# A nanobody against aminodeoxychorismate/anthranilate synthase component II

The target was a bacterial aminodeoxychorismate/anthranilate synthase component II, the subunit that releases ammonia from glutamine. The site combined helix, strand and loop residues, with both hydrophobic and polar side chains.

Target sequence: MKKILVVDNFDSFTFNLVHLLREFEGISVLVRRNNVVEPREAEQADGVVLSPGPGLPKEAGRMPEIVRSFQGKIPFLGVCLGHQAIAEACGAKLKNLDQVMHGVESEIRILDSQDPLYRDVPEVITVGRYHSWVVDPDTLPSCLTVTAIDDSENIMSFRHNEDSLFGVQYHPESIMTPLGAGVLNSWLQSEVFSR

Starting nanobody: QVQLVESGGGLVQPGGSLRLSCAASGFTFSEYVMSWVRQAPGEGFEWVSSILATGKTYDGDSAKGRFTTSRDDAKNTLYLQMSNLQPEDTGVYYCATFVPGGGGNGYHSWGQGTQVTVSS

This is the structural model for those sequences.
């Protein structure tokens, strides 16, 4: 039984993410809002998922502290705001989009079919996007490898080269992301959790 | 100010039909994805459907084949036509849209909901 801590960043639709995770075999999910999550809850988890949420990572309660304290110690997957938080923790900066993604379907291209997130998906997949900010690619540190991009070459996912840190800017839990469950399951079943 | 107001809920017998409406204001409705979400008594929320600005729809598993989502951009109104309703469809139905943030990421805004009760 893998114990997954979801740090809930007050996204109203986090319920889809939690529901999806709970449907996988051998997965137990603990949900904690970012303002009450305790470090020992992350320490006791087999992995951490950082939910979407409003604002910027610095405004998301104890989420940045959880990332700083446990990167390199347990697997992380950051979704939307959580993706941005992991990137910032690694030294990247964020930038505002010219055009806000307010519930938009888009295609993304998978750059590494061997990545733990993408072993079971085609090279191009459709994703749902709900965000105003992205990781600025000009500031991406060398410790992060981009694993997916959109048509404008915005970063849509990344991995850390050494630590088990993964981010997706899109919403795998969205019904506009038909293959999103597959991405989450690939991460959960990967060697990332064989430590 | 984004404002979403659902209506059209009520009591129906199993196999019956209802049409829900969501009146929207405070944003350029025609450019936004709109979603229906429901909550059954004692249960969590379930994403029922989404309809893109283009009119393309995504239906959750519970909605496929029974519910039709549509929009009238001239009236700023989202619709859910429900047919062959069953007791499991009982719940509060909400419409929702994403509200962009200027200084950070945005959030989903919800209406107050409309009650649907399917009972003999």
């Amino acid at each position: 039984m893998k114990k997954i801590l979801v740090v809930d960043n007050f996204d109203s639709f986090t319920f889809n993410l939690v529901h999806l995770l709970r449907e996988f075999e051998g997965i137990s999910v603990l949900v904690r809002r970012n303002n009450v999550v305790e470090p020992r809850e992350a320490e006791q988890a087999d992995g951490v998922v950082l939910s979407p949420g409003p604002g910027l990572p610095k405004e998301a309660g104890r989420m940045p502290e959880i990332v700083r304290s446990f990167q390199g110690k347990i697997p992380f997957l950051g979704v939307c705001l959580g993706h941005q938080a992991i990137a910032e923790a690694c030294g990247a900066k964020l930038k505002n989009l010219d055009q806000v993604m307010h519930g938009v379907e888009s295609e993304i291209r998978i750059l590494d079919s061997q990545d733990p997130l993408y072993r079971d998906v085609p090279e191009v997949i459709t994703v749902g996007r709900y965000h105003s900010w992205v990781v600025d690619p000009d500031t991406l540190p060398s410790c992060l490898t981009v694993t997916a991009i959109d048509d404008s070459e915005n970063i849509m996912s990344f991995r850390h080269n050494e630590d088990s840190l993964f981010g997706v800017q899109y919403h795998p839990e969205s019904i506009m992301t038909p293959l999103g469950a597959g991405v989450l399951n690939s991460w959960l079943q990967s060697e990332v959790f064989s430590r | 100010q984004v404002q979403l107001v659902e209506s059209g809920g009520g009591l129906v017998q199993p196999g019956g039909s209802l049409r829900l409406s969501c009146a929207a204001s405070g944003f350029t409705f025609s450019e936004y994805v709109m979603s229906w979400v429901r909550q059954a008594p004692g249960e969590g929320f379930e994403w029922v459907s989404s309809i893109l600005a283009t009119g393309k729809t995504y239906d959750g598993d519970s909605a496929k084949g029974r519910f039709t989502t549509s929009r009238d951009d001239a009236k700023n109104t989202l619709y859910l036509q429900m047919s062959n309703l069953q007791p499991e469809d009982t719940g509060v139905y909400y419409c929702a849209t994403f509200v962009p943030g200027g200084g950070g990421n945005g959030y989903h805004s919800w209406g107050q909901g409309t009650q649907v009760t399917v009972s003999s």

Numbering ran sequentially along each chain, without an antibody scheme. All structures and outcomes here were computed, and none was measured at the bench.

In the starting model, the binder's framework covered target F13 and F15, and CDR1 lay against target H102 and G103. CDR2 met target E105, I175 and M176, while CDR3 reached target P54, Y130 and W133. Each design was built on the incumbent, the best sequence so far, and compared with it. All substitutions were in the binder.

## The CDR3 and CDR2 contacts

The first design, G101S, replaced a CDR3 glycine that grazed target S132. With it, the binder appeared in the model to bind about as tightly, and the incumbent stayed. The serine formed a backbone hydrogen bond with S132, evidently too little to matter alone.

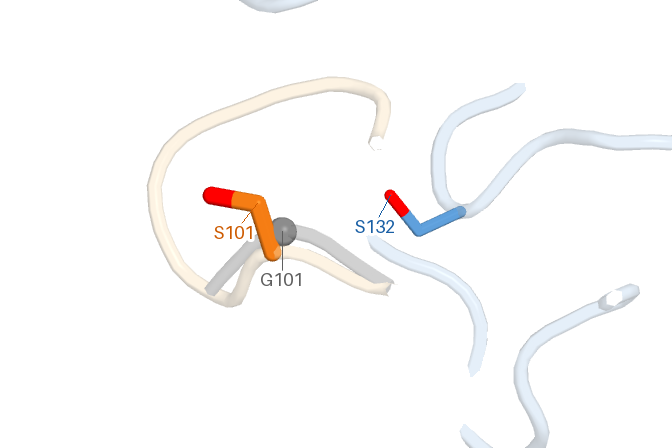
G101S beside target S132, with the old side chain gray, the new one orange and target residues blue. Each close-up shows one of several predicted models, with close polar atoms joined by dashes; only those that persist from model to model count as bonds in the text.

The next design combined S50V, L52R, Y107K and H108I. Binder S50 and Y107 had brushed target I175 and P54, respectively; L52 had rested on target E105 and M176, and H108 on target F13 and Y130. This sequence was predicted to bind more loosely and was dropped. V50 packed on I175 and R52 formed a salt bridge with E105, but contacts from position 52 to M176 and from 108 to Y130 disappeared. Those losses may have outweighed the gains, though no substitution was isolated.

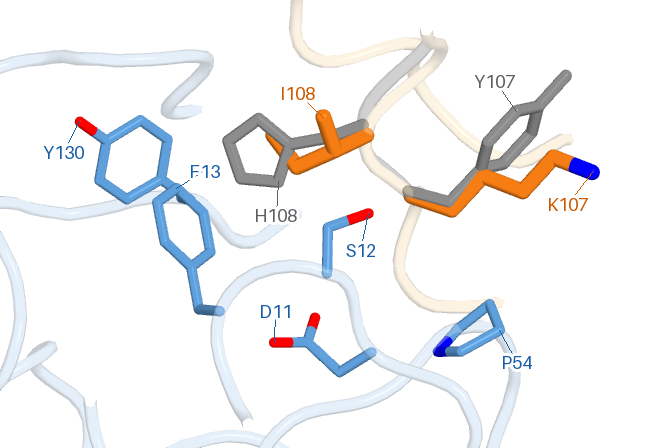
H108I and Y107K with target D11, S12, F13, P54 and Y130.

Y58R changed a CDR2 tyrosine that hydrogen-bonded to target E105 and lay against it, I175 and M176. It was predicted to enhance affinity and became the incumbent. Arginine kept the I175 and M176 packing and made a salt bridge with E105. Its long stem and charged tip probably suited a hydrophobic patch bordered by an acid.

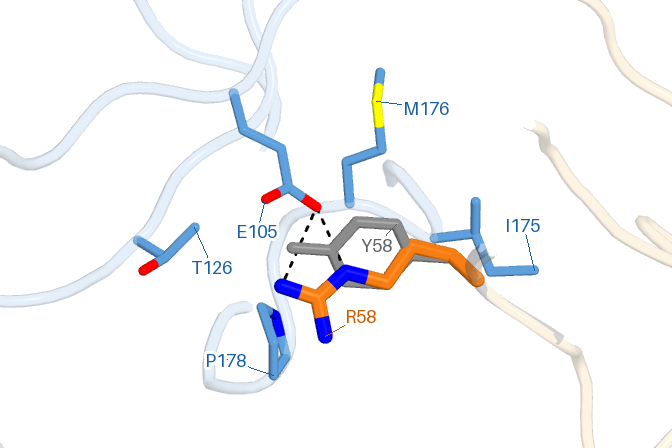
Y58R with target E105, T126, I175, M176 and P178.

G102R replaced a CDR3 glycine with no lasting target contact. Predicted binding was better than the incumbent's, and the substitution was carried forward. The arginine made no lasting contact either, so the contacts did not explain the gain.

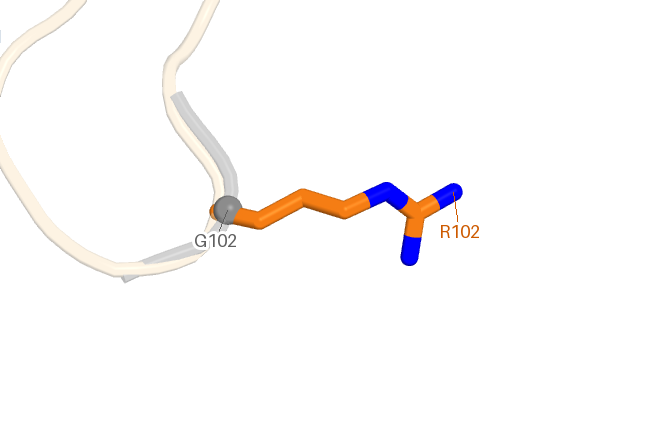
G102R, with no target residue near enough to be drawn.

## The surface around target F13 and Y130

H108M replaced the CDR3 histidine lying against target F13 and Y130. The result was a worse predicted binder, and it was not kept. Methionine touched target S12 and F13 but not Y130, and binder V37, A96 and W110 all lost F13. A flexible chain apparently filled this space less well than a flat ring.

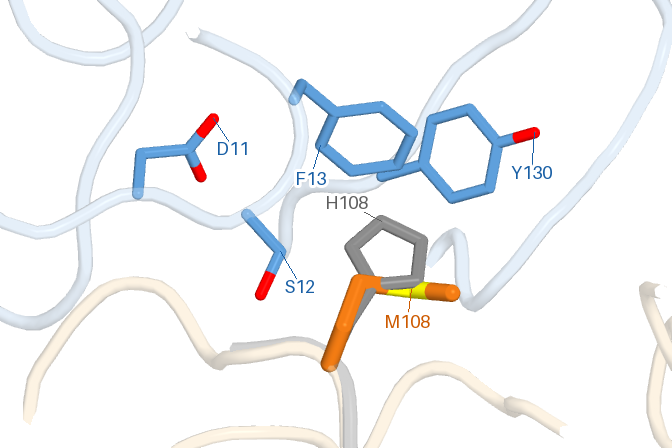
H108M with target D11, S12, F13 and Y130.

H108L put leucine in place of the same histidine. It was computed to be strongly destabilizing for binding and was discarded. Leucine also traded Y130 for S12, while binder V37 and A96 lost target F13 and W47 lost target S174. Hydrophobicity alone seemed insufficient here, although the contacts did not clearly explain why leucine fared worse than methionine.

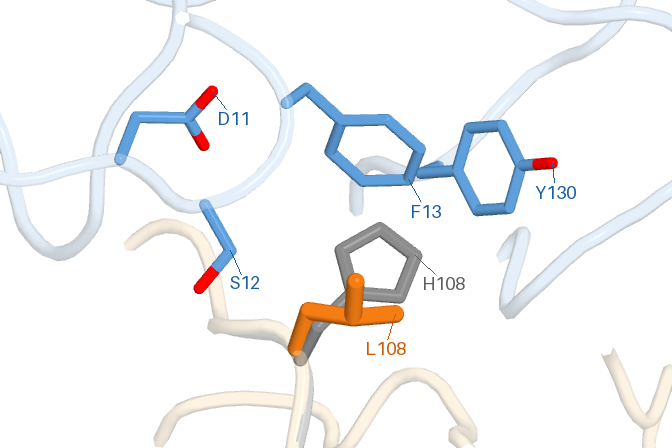
H108L with target D11, S12, F13 and Y130.

F98Y, G101S, N105E and H108W came together in CDR3. Binder F98 had packed on target H102 and Y130, G101 had grazed S132, and H108 had touched F13 and Y130. Binder N105 had met target P54 and hydrogen-bonded to G55 and Q84. With these substitutions, the binder appeared in the model to bind more tightly, and all four entered the incumbent.

Y98 kept the old packing, and S101 made its backbone bond to S132. Binder E105 retained bonds to G55 and Q84, bonded to the backbone of target S132 and W133, and packed against H131 and W133. W108 held both F13 and Y130 and added a hydrogen bond to target D11. The glutamate's reach and the tryptophan's broad ring were plausible contributors, but the credit could not be divided.

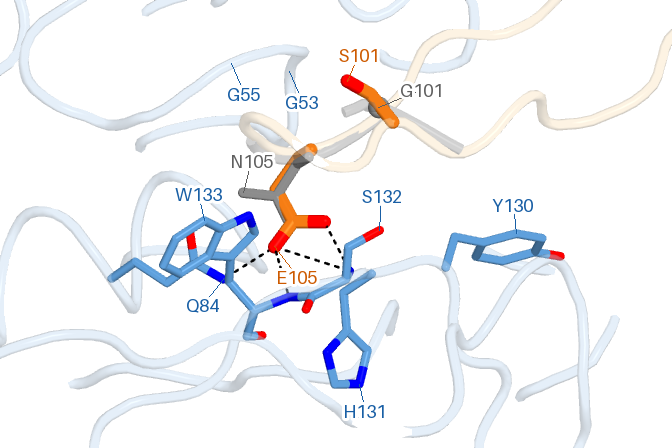
N105E and G101S with target G53, G55, Q84 and Y130 through W133.

## The CDR1 and CDR2 face

The next design carried V33K, L52V, R58Q and A96K. Binder V33 had touched target G103, L52 had touched E105 and M176, and A96 had touched F13. R58 had paired with target E105 and lain on I175, M176 and P178. The sequence was predicted to bind far more loosely and was set aside. No reliable placement on the target emerged. Putting lysines at snug nonpolar contacts while removing a salt bridge was a possible cause.

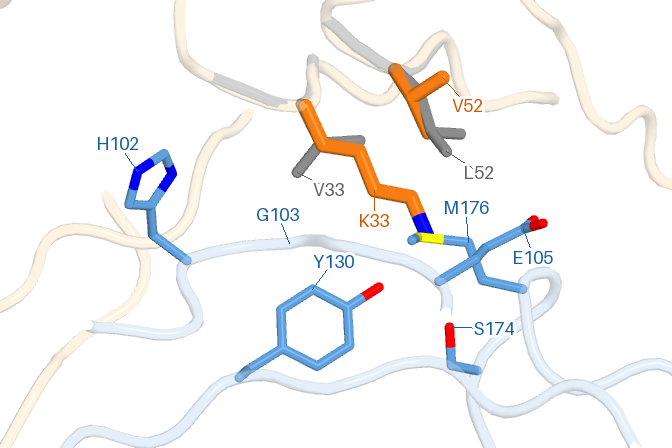
V33K and L52V laid onto the earlier design's pose, with target H102, G103, E105, Y130, S174 and M176.

R58L alone replaced the arginine that paired with target E105. It was predicted to reduce affinity, so arginine stayed. Leucine still packed on I175 and M176 but lost the salt bridge and P178, and framework V37 and W47 shed contacts too. Together with Y58R, this suggested that the position benefited from both charge and packing.

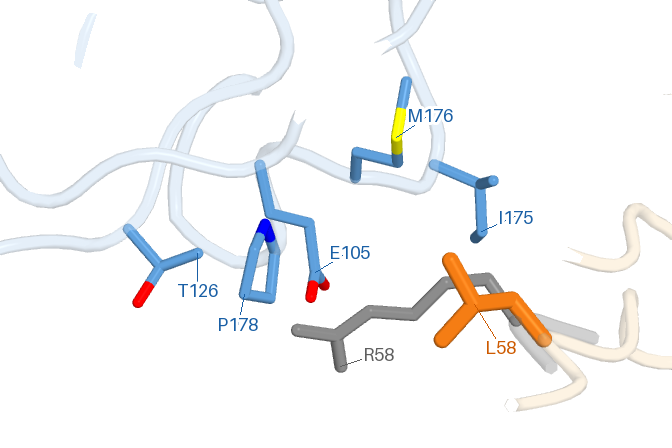
R58L with target E105, T126, I175, M176 and P178.

Y32W enlarged the CDR1 ring resting on target H102. Predicted binding was on par with the incumbent's, which was retained. Tryptophan only skimmed H102, while binder L52 picked up target V104. The position seemed tolerant, with nothing gained from extra bulk.

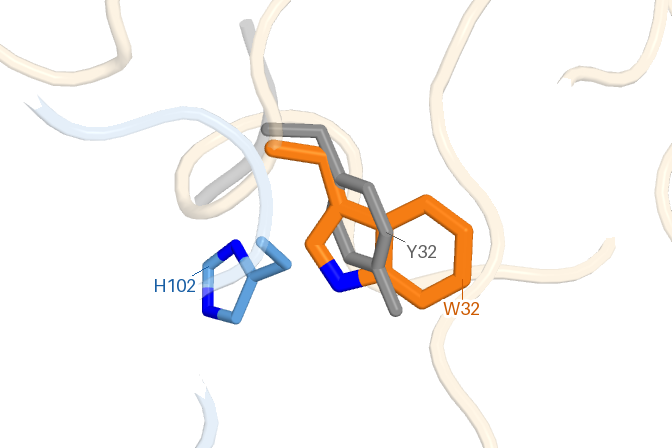
Y32W beside target H102.

## The CDR3 loop and its neighbors

G106Q added a side chain where binder glycine had lightly touched target G53 and P54. This gave a much worse predicted binder and was not adopted. Glutamine hydrogen-bonded to target S132, but binder S101 lost its own bond there, and V37 and A96 lost target F15 and F13, respectively. The loop may have needed glycine's small size or backbone freedom.

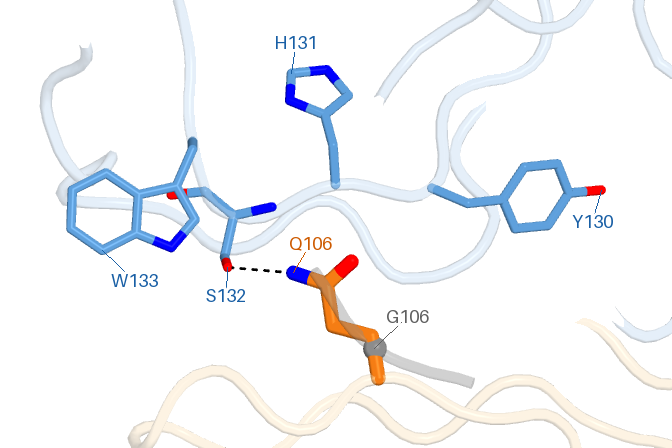
G106Q with target Y130, H131, S132 and W133.

E31N, L52S, Y98G and S101G were then combined. Binder E31 and S101 had made backbone hydrogen bonds with target H102 and S132, respectively. L52 had packed on target E105 and M176, and Y98 on H102 and Y130. The set was computed to be strongly destabilizing for binding and was dropped. The model could not place the binder with confidence. Removing the bulk of Y98 and L52 plausibly left gaps, though neither was tested alone.

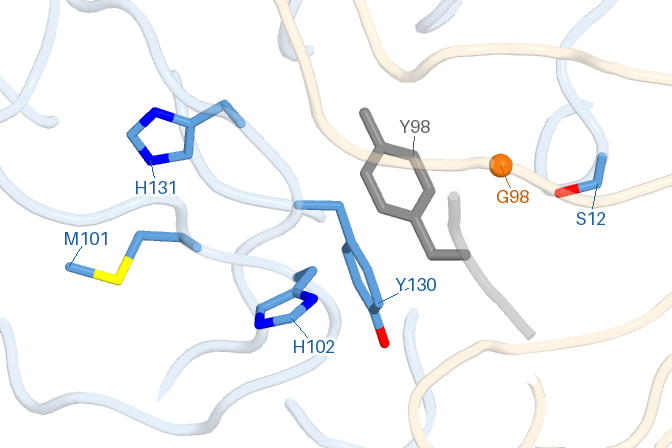
Y98G with target S12, M101, H102, Y130 and H131.

Another design joined A96V, S101G, E105T and G106Y. Binder A96 had touched target F13, S101 had bonded to S132, and G106 had skimmed G53 and P54. Binder E105 had bonded to target G55, Q84, S132 and W133. With these changes, the binder appeared in the model to bind far less tightly, and the incumbent stood. V96 kept F13, but T105 made none of the glutamate's hydrogen bonds. Y106 lay on target V100 and H102, which binder P100 lost, suggesting a rearranged loop.

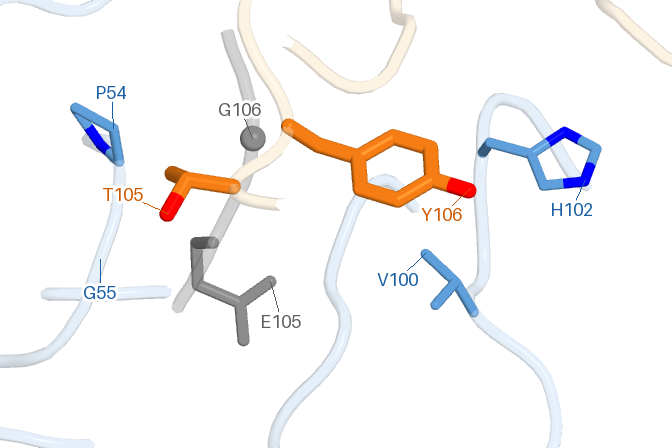
E105T and G106Y with target P54, G55, V100 and H102, the old binder laid onto the new pose.

P100N, G103Y, G104F and E105L rewrote the middle of CDR3. Binder P100 had packed on target V100 and H102, both glycines had brushed L56 and W133, and binder E105 had held its hydrogen-bond network. The sequence was predicted to bind much more loosely and was discarded. N100 bonded to target M101 and H102, but the new rings found little to touch, and L105 only packed on G55. Losing the polar network and the flexible glycines probably outweighed the new bonds.

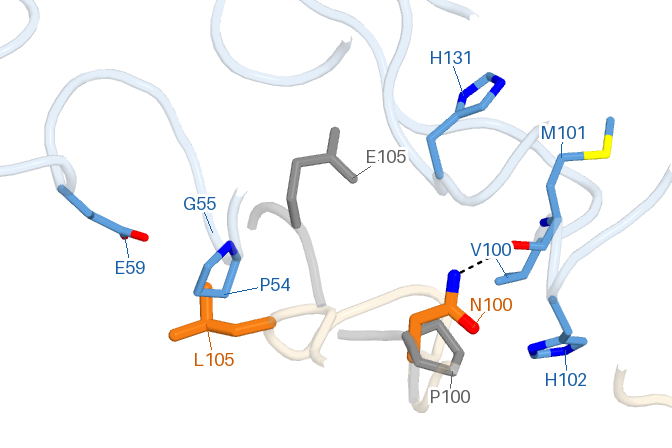
E105L and P100N with target P54, G55, E59, V100, M101, H102 and H131, the old binder laid onto the new pose.

## Across the binding face

V33L, R58Y, E105N and W108E spanned all three loops. Binder V33 had touched target G103, and R58 had paired with target E105. Binder E105 had reached target S132 and W133, and W108 had contacted D11, F13 and Y130. The combination was predicted to reduce affinity sharply and was not kept. L33 added target M176, but Y58 gave up the salt bridge and N105 no longer reached S132 or W133. E108 lost Y130 and sat near target D11, where like charges probably repelled.

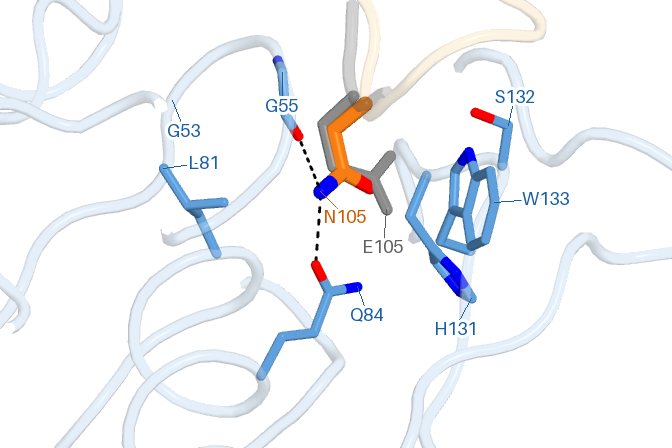
E105N with target G53, G55, L81, Q84, H131, S132 and W133.

Y32H, V33A, S101V and Y107V replaced binder residues that had met target H102, G103, S132 and P54, respectively. Predicted binding was about level with the incumbent's, which remained in place. H32 kept H102, A33 added a backbone bond to it, and V107 packed on P54, while V101 lost the S132 bond. These positions were either tolerant or their effects cancelled.

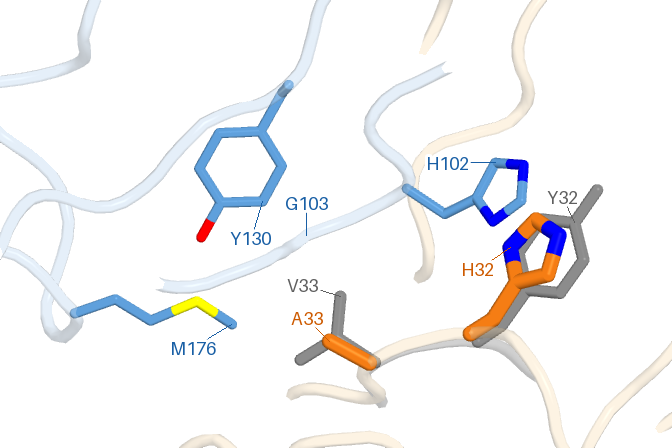
V33A and Y32H with target H102, G103, Y130 and M176.

S50K lengthened a CDR2 serine that sat against target I175. It yielded a much worse predicted binder and was dropped. Lysine bonded to target Y130 and packed on I175 and M176, but binder K56 lost its salt bridge to target E105, and V37 and W47 lost target F15 and N16, respectively. A long, charged chain probably crowded this largely nonpolar spot.

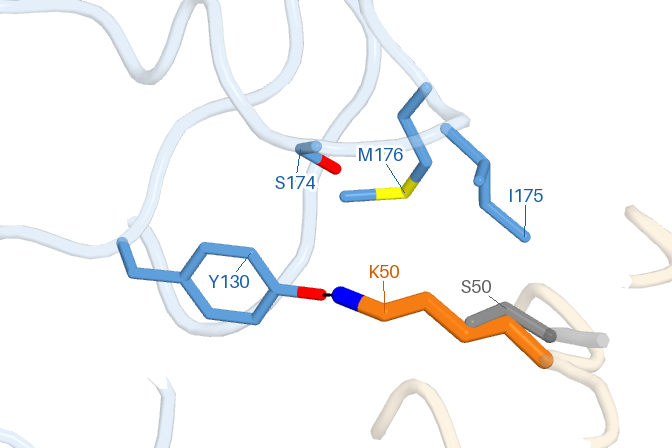
S50K with target Y130, S174, I175 and M176.

## The whole interface

The best design carried Y58R, F98Y, G101S, G102R, N105E and H108W. It was predicted to bind far better than the starting nanobody, with a confidently modelled interface.

Final nanobody: QVQLVESGGGLVQPGGSLRLSCAASGFTFSEYVMSWVRQAPGEGFEWVSSILATGKTRDGDSAKGRFTTSRDDAKNTLYLQMSNLQPEDTGVYYCATYVPSRGGEGYWSWGQGTQVTVSS

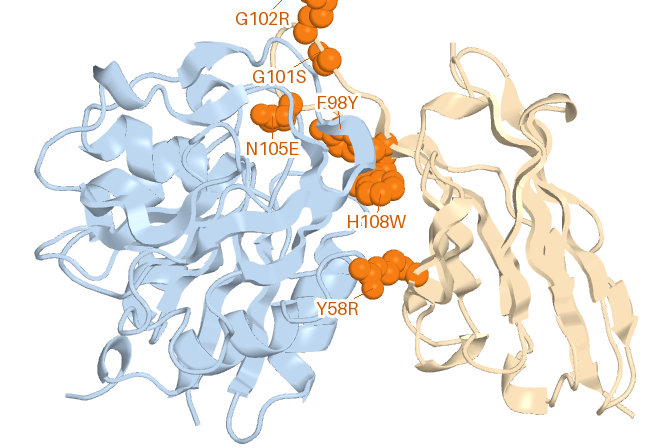
The final complex, with the target pale blue, the binder pale orange and side chains that differ from the start shown as orange spheres.

The predictions favored keeping binder V37, F45, W47, A96 and W110 over the target's F13 and F15 patch, since weaker designs often lost contacts there. At binder 108 they favored a ring spanning target F13 and Y130, ideally able to bond to D11, over aliphatic or acidic residues. At binder 58 they favored arginine, pairing with target E105 while covering I175 and M176.

On evidence from combined substitutions, they also favored an aromatic residue at binder 98, leucine at 52, and glutamate at 105 to bond with target G55, Q84, S132 and W133. Arginine at binder 102 helped without a visible reason, while 32 and 101 tolerated change. The predictions argued against replacing binder G106, putting lysine at 50, or gaining a local hydrogen bond at the expense of the surrounding contacts.